Side-chain changes in a minibinder against a DUF4128 domain-containing protein

A protein surface made of strands and their flanking loops poses a mixed chemical problem. A binder has to cover nonpolar side chains, yet any polar group that it shields from water needs a new hydrogen-bonding partner. This site on a DUF4128 domain-containing protein presented that problem to a minibinder of 79 residues. Every structure and every binding outcome described here was computed, and none was measured.

Target sequence: MIPDISAVLSARLGQWADSQGIPVAWDNVAFEPPSGAPYLAAHDMPATPRTLDLSLTCRTFPGVYQINVVVPAGSGRSSAGALARQIAALFPEGQELAGDGFTCWVSGPPAIFAGVTTDTTYTVPVSLNYRADIVS

Starting binder sequence: SPYEDYGKEIKEYRIRDKKGIEWIFEVYELKDGRTLLYVASSDEENPIVVLLPKEYKPTKEEIIQQLKDNGYEVLEELN

Folding the sequences together gives this model.
């Protein structure tokens, strides 16, 4: 069994984003960025699975889920920071998220990184470490 | 590295944080041209992983300056 961790994390982000009226660019999904307004971009970065025990029956599925807060250039960096802090609060260390036949955990405190400026945007990455353990 | 299948490692640094903990800082170039940063230490459970926007390609000097600005000391460049 390969747990669909991305689906669980994306459902949580999507529910919050919908409640705030903020569009989300999902990886490999067509997306039209809003004109002059903030949006989020989500990326799942699964790491190589590991075997936890000597019996070879428990596998760990670690990874990182990154949410980019994207705001228009010149719209004030404090608004991106405020959104980044709200998103980090969705995924506090120890948060459990139930999936189909597995539980995913946020395994460390969420991190907010320094923003990156491009020609038209300012992007603040927010990331969290996750894991799920599967006994087979 | 648990991210070595994502792309080619193009840079590697050994760095030290303010607590004296040493980290290996790896830079990967992905097949689509994006940059992935992987930072790990045997003394810490959780690695730091960041996928940079496709249009952002930091130079070596920018990487080193960001490390210094965040309180890391660059001990060694490993390639």
């Amino acid at each position: 069994m390969i747990p669909d961790i991305s689906a669980v994390l994306s459902a949580r982000l999507g529910q919050w984003a919908d409640s705030q009226g903020i569009p989300v660019a999902w990886d490999n999904v067509a997306f039209e960025p809003p004109s002059g307004a903030p949006y989020l971009a989500a990326h799942d970065m699964p790491a190589t699975p590991r075997t936890l025990d000597l019996s070879l029956t428990c596998r760990t599925f670690p990874g990182v889920y990154q949410i980019n807060v994207v705001v228009p250039a010149g719209s004030g960096r404090s608004s991106a920071g405020a959104l980044a802090r709200q998103i980090a609060a969705l995924f506090p260390e120890g948060q459990e998220l139930a999936g189909d036949g597995f539980t995913c955990w946020v395994s460390g405190p969420p991190a907010i990184f320094a923003g990156v400026t491009t020609d038209t945007t300012y992007t603040v990455p927010v990331s969290l470490n996750y894991r799920a353990d599967i006994v087979s | 590295s648990p991210y070595e299948d994502y792309g080619k490692e193009i840079k590697e640094y050994r760095i030290r944080d303010k607590k004296g903990i040493e980290w290996i800082f790896e830079v990967y170039e992905l097949k689509d041209g994006r940059t992935l940063l992987y930072v790990a230490s045997s003394d810490e459970e959780n690695p730091i992983v960041v996928l940079l926007p496709k249009e952002y390609k930091p130079t070596k000097e920018e990487i080193i300056q960001q490390l210094k600005d965040n309180g890391y000391e660059v001990l060694e460049e490993l390639n």

In the starting model, the binder's fourth strand, including I48 to L51, lay against target residues H43, M45, V64, Q66 and F113. Binder loop residues P2, Y3 and Y6 met the target from M45 to T48, binder N46 and P47 reached target S107 and N129, and binder E55 and Y56 touched target T118 and V116. Each design below carried a single change in the binder and was compared with the parent sequence, meaning the best sequence up to that point.

The first design changed Y to W at position 56 and was predicted to be neutral. Tyrosine in this loop rested against target V116, and tryptophan did the same, which suggests that either aromatic ring could cover the small nonpolar side chain. Hydrogen bonds appeared from the binder's V49 backbone to target S127 and from binder N70 to the target's A114 backbone, but they brought no overall advantage. The parent sequence kept its tyrosine.

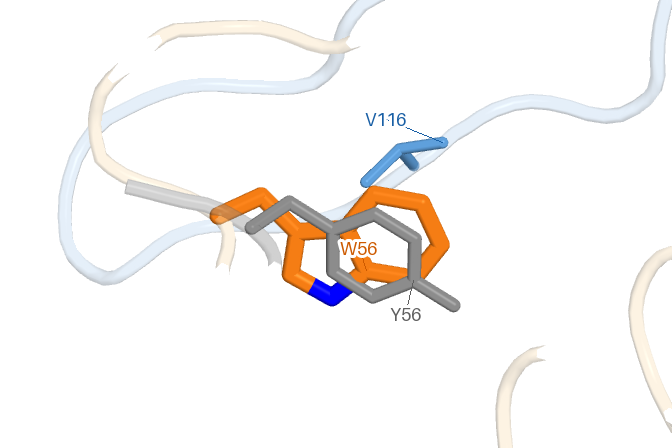
Y to W at position 56, with the old side chain in gray, the new one in orange and target V116 in blue. Each close-up shows one of several predicted models, with close polar atoms joined by dashes; only those that persist from model to model count as bonds in the text.

Changing L to V at position 51, in the fourth strand, gave a predicted loss. Leucine had lain against target H43 and M45 while its backbone hydrogen-bonded to target Q66. The variant could not be placed reliably on the target, so its contacts were unknown. Valine suits strands but is shorter, and it may have lacked the reach to cover this patch. Leucine stayed.

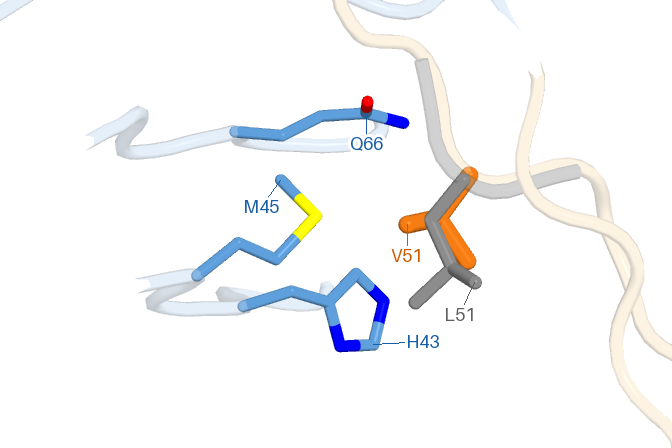
L to V at position 51, shown with target H43, M45 and Q66.

The design with N to H at position 46 was predicted to be deleterious and was set aside. From its loop, asparagine had hydrogen-bonded to the backbone and side chain of target S107 and leaned on target N129. With histidine, the modelled arrangement of the complex became uncertain. Histidine can also form hydrogen bonds, but its bulkier ring probably could not reproduce the geometry of the small amide.

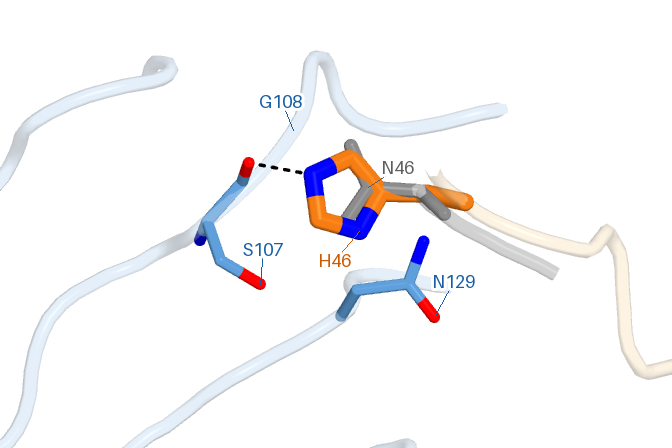
N to H at position 46, beside target S107, G108 and N129.

In the binder's helix, Q to Y at position 66 produced a large predicted gain. Glutamine had made no lasting contact with the target, whereas tyrosine settled against target A114 and V116 and hydrogen-bonded to the A114 backbone. A ring tipped with a hydroxyl seems well matched to a loop that offers small nonpolar side chains beside accessible backbone. Elsewhere, binder E45 formed salt bridges with target R50 and R131, and binder N46 packed against target S107. Binder P2 lost its hydrogen bonds to target T48, and binder Y3 lost contact with target P46. This design became the parent sequence.

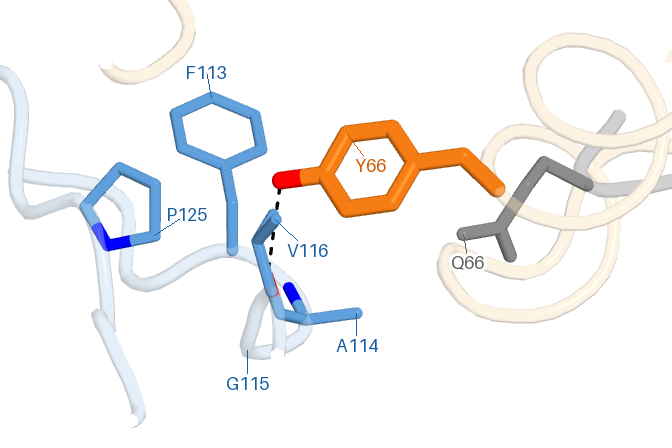
Q to Y at position 66, with target F113, A114, G115, V116 and P125.

One helical turn along, N to Y at position 70 brought a large predicted loss. Asparagine had touched target A114 and hydrogen-bonded to its backbone. Tyrosine gave up those interactions and lay against target F113 instead, while binder N46 gained a hydrogen bond to the target's G108 backbone. Contact between aromatic rings was apparently a poor exchange for the short polar link, and N70 was retained.

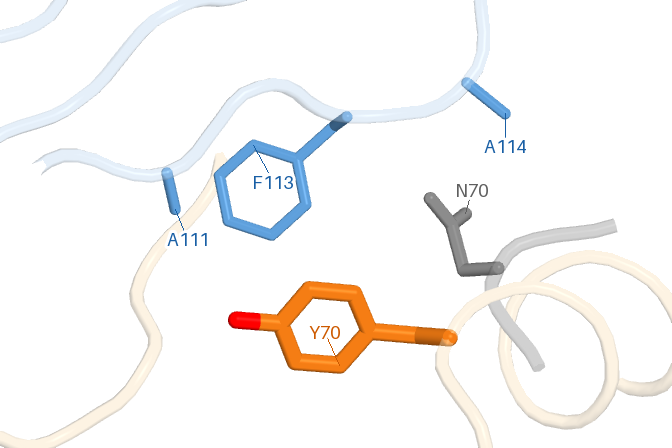
N to Y at position 70, near target A111, F113 and A114.

Next, D to P at position 69 was predicted to be deleterious. Aspartate had only grazed target A114. Proline made fuller contact with it, and binder Y66 reached target F113, but binder N70 lost its hydrogen bond to the A114 backbone and binder E55 came away from target T118. Proline lacks the backbone amide hydrogen that a helix uses, so it may have distorted the segment that positioned N70. The change was dropped.

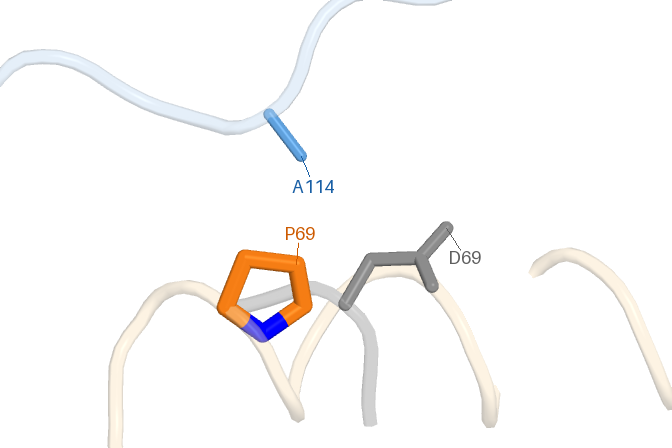
D to P at position 69, next to target A114.

A change of N to M at position 70 led to a predicted loss and was not kept. Like tyrosine, methionine met target F113 in place of A114, and its side chain could not donate the hydrogen bond that asparagine had made. The salt bridge between binder E45 and target R50 also disappeared. A flexible nonpolar chain therefore seemed no substitute for the amide either.

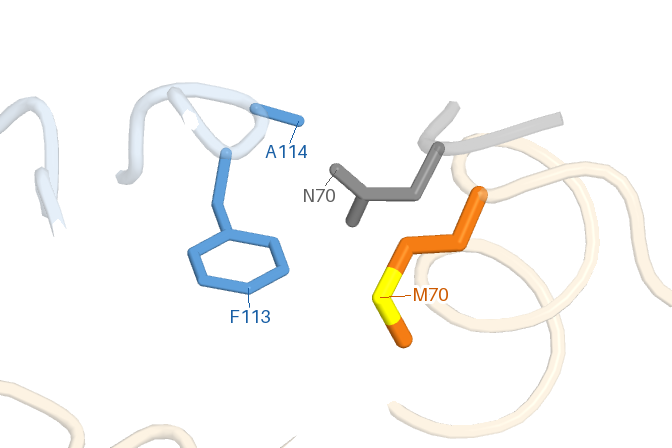
N to M at position 70, with target F113 and A114.

In the loop before the fourth strand, P to I at position 47 was predicted to be deleterious. Isoleucine preserved the backbone hydrogen bond to target N129, but the neighbouring binder residue N46 lost its hydrogen bonds and packing with target S107. Proline restricts the backbone, and here that stiffness may have held N46 in place. The parent sequence was unchanged.

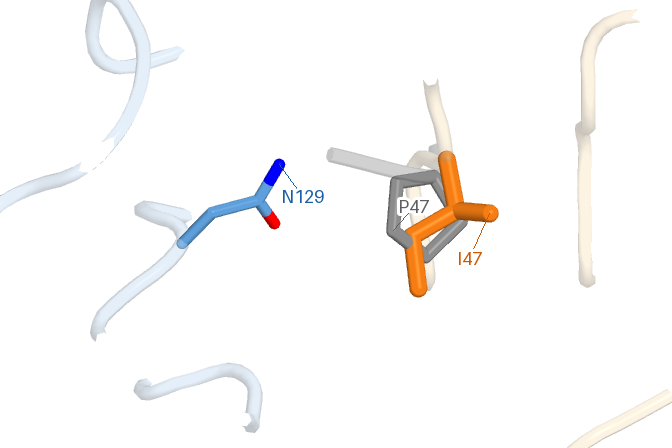
P to I at position 47, beside target N129.

The change V to A at position 39, in the third strand, was predicted to be beneficial. Neither residue had a persistent contact with the target, so direct interactions did not explain the gain. Binder P2 recovered its backbone hydrogen bonds with target T48 and binder Y3 again met target P46, although the salt bridge from binder E45 to target R50 was lost. The smaller side chain may have let the binder settle differently. A39 joined Y66 in the parent sequence.

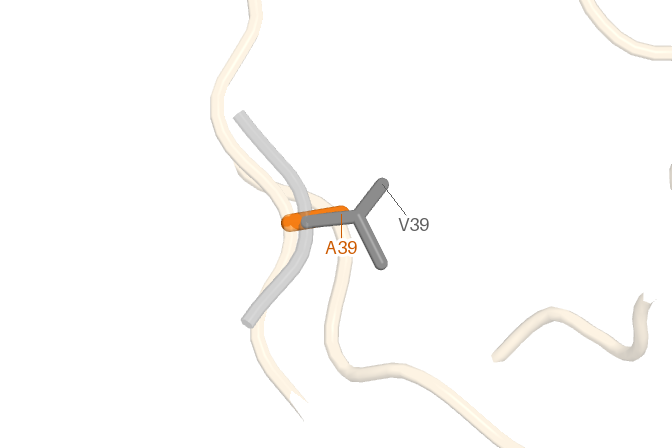
V to A at position 39, with no target residue near enough to be drawn.

Reverting Y to Q at position 66 in this background resulted in a predicted loss. Glutamine now hydrogen-bonded to the backbone of target G115, but it replaced neither tyrosine's bond to the target's A114 backbone nor its packing against A114 and V116. A polar contact alone appeared insufficient, and tyrosine remained.

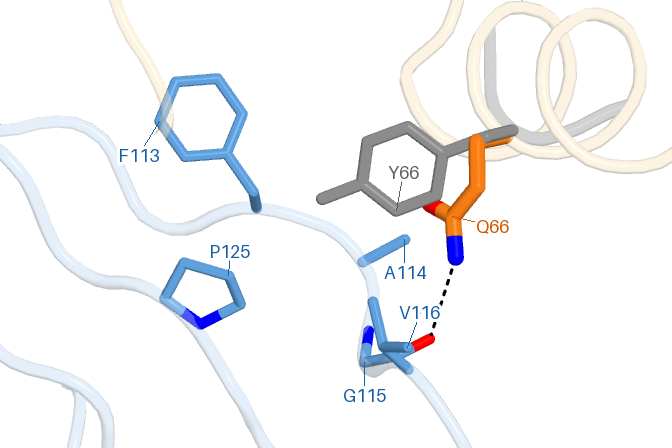
Y to Q at position 66, shown with target F113, A114, G115, V116 and P125.

With Y to M at position 66, the predicted loss was large. Methionine held no stable contact where tyrosine had engaged target A114 and V116. Binder N70 also stopped packing against target A114, and binder E45 lost its salt bridge to target R131. Taken with the glutamine result, this suggested that the position benefited from a broad ring and a hydrogen-bonding group together. Y66 was again kept.

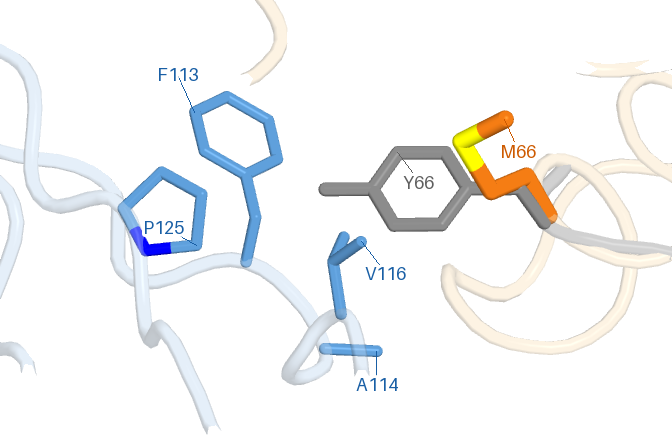
Y to M at position 66, near target F113, A114, V116 and P125.

Another design changed P to T at position 47 and was predicted to be deleterious. Threonine only brushed target N129, without proline's backbone hydrogen bond. Binder N46 lost its hydrogen bonds to target S107, and binder E45 parted from target R131. Since nonpolar isoleucine and polar threonine each disturbed N46, loop shape was a likelier cause than polarity. Proline stayed.

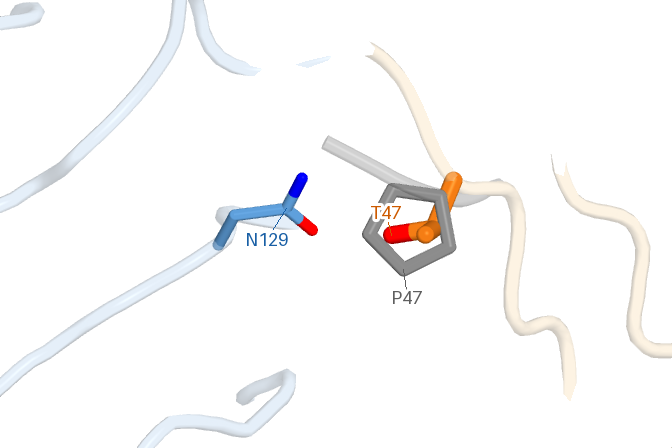
P to T at position 47, with target N129.

Back in the helix, N to I at position 70 was predicted to be strongly deleterious. In the current parent sequence, asparagine touched target F113 and A114 and hydrogen-bonded to the A114 backbone. Isoleucine kept only the F113 contact. Binder R34 gained a salt bridge to target D27 and a hydrogen bond to target H43, while the links from binder E45 to target R131 and from binder P47 to target N129 broke. The new contacts evidently did not compensate, and the change was discarded.

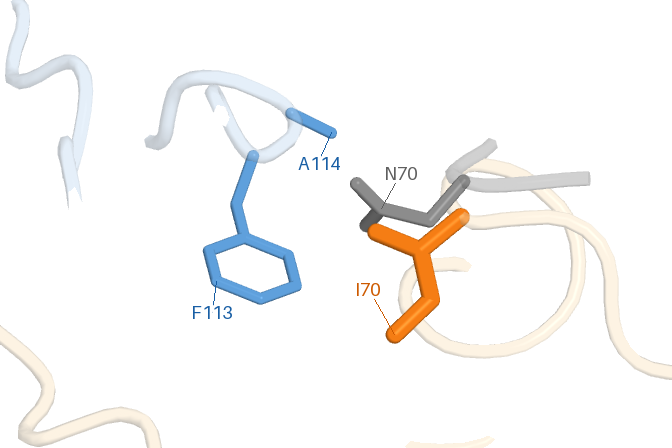
N to I at position 70, beside target F113 and A114.

For N to F at position 70, the outcome was a large predicted loss. Phenylalanine likewise met only target F113, and an added contact between binder P2 and target A47 did not offset the cost. Every replacement tried here had given up target A114, which pointed to the small amide and its hydrogen bond as the features that mattered. Asparagine was retained.

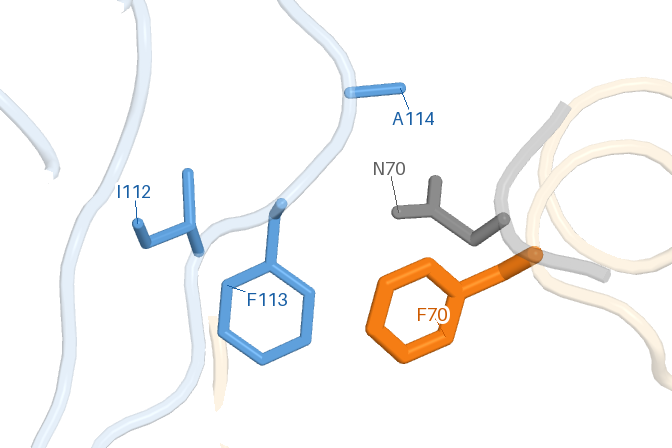
N to F at position 70, with target I112, F113 and A114.

Near the binder's amino terminus, Y to E at position 6 was predicted to be strongly deleterious and was not carried forward. Tyrosine in this loop had covered target M45 and P46 and hydrogen-bonded to the P46 backbone. No dependable model of the variant's complex emerged. Glutamate plausibly suffered from removing the ring and bringing a charge to a largely nonpolar patch.

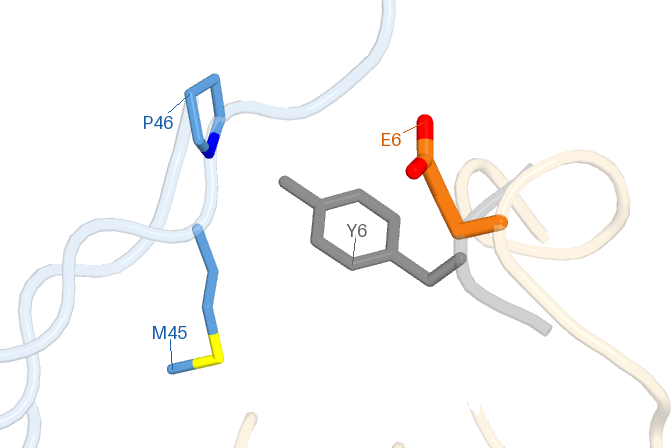
Y to E at position 6, with the variant overlaid on the parent sequence's pose beside target M45 and P46.

In the loop after the helix, Y to F at position 72 gave a predicted gain. Neither ring was in sustained contact with the target, so the contacts left this result unexplained. Removing the hydroxyl may have suited the binder's own packing. The change was kept.

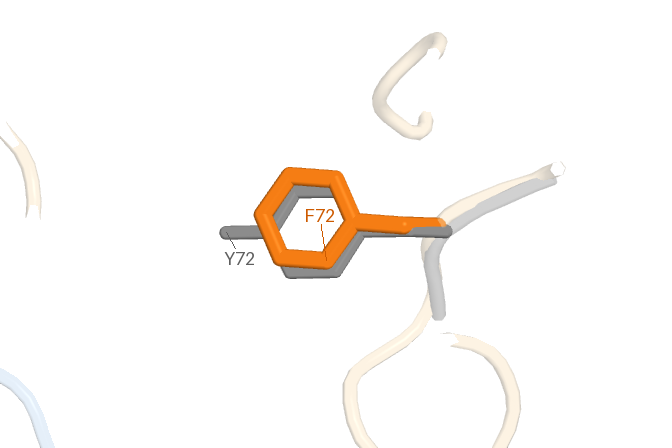
Y to F at position 72, with no target residue close enough to show.

The best design overall combined Q to Y at position 66, V to A at position 39 and Y to F at position 72. It showed a large predicted gain over the start, and its interface was modelled with confidence.

Final binder sequence: SPYEDYGKEIKEYRIRDKKGIEWIFEVYELKDGRTLLYAASSDEENPIVVLLPKEYKPTKEEIIQYLKDNGFEVLEELN

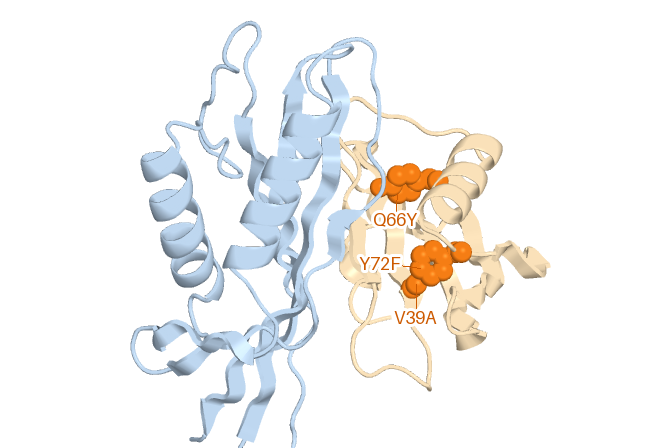
The whole final complex, with the target in pale blue, the binder in pale orange and the side chains that differ from the start as orange spheres.

Against this target, the predictions favored a nonpolar binder strand, with I48 and V50 on target F113, V49 on target M45 and V64, and L51 on target H43 and M45. Around it they favored side chains that packed while hydrogen-bonding to the target's backbone: tyrosine at position 6 by target M45 and P46, tyrosine at 66 and asparagine at 70 by target A114, and asparagine at 46, followed by proline, by target S107 and N129. Binder Y3 added similar contacts around target M45, and binder E45 paired with target R131. Position 56 accepted either tyrosine or tryptophan, while alanine at 39 and phenylalanine at 72 were preferred without any steady target contact.

The predictions disfavored shortening L51 to valine, placing glutamate at 6 or histidine at 46, replacing the loop proline at 47, and putting proline into the helix at 69. They also disfavored exchanging Y66 for glutamine or methionine, or trading the amide at 70 for a larger, more hydrophobic side chain.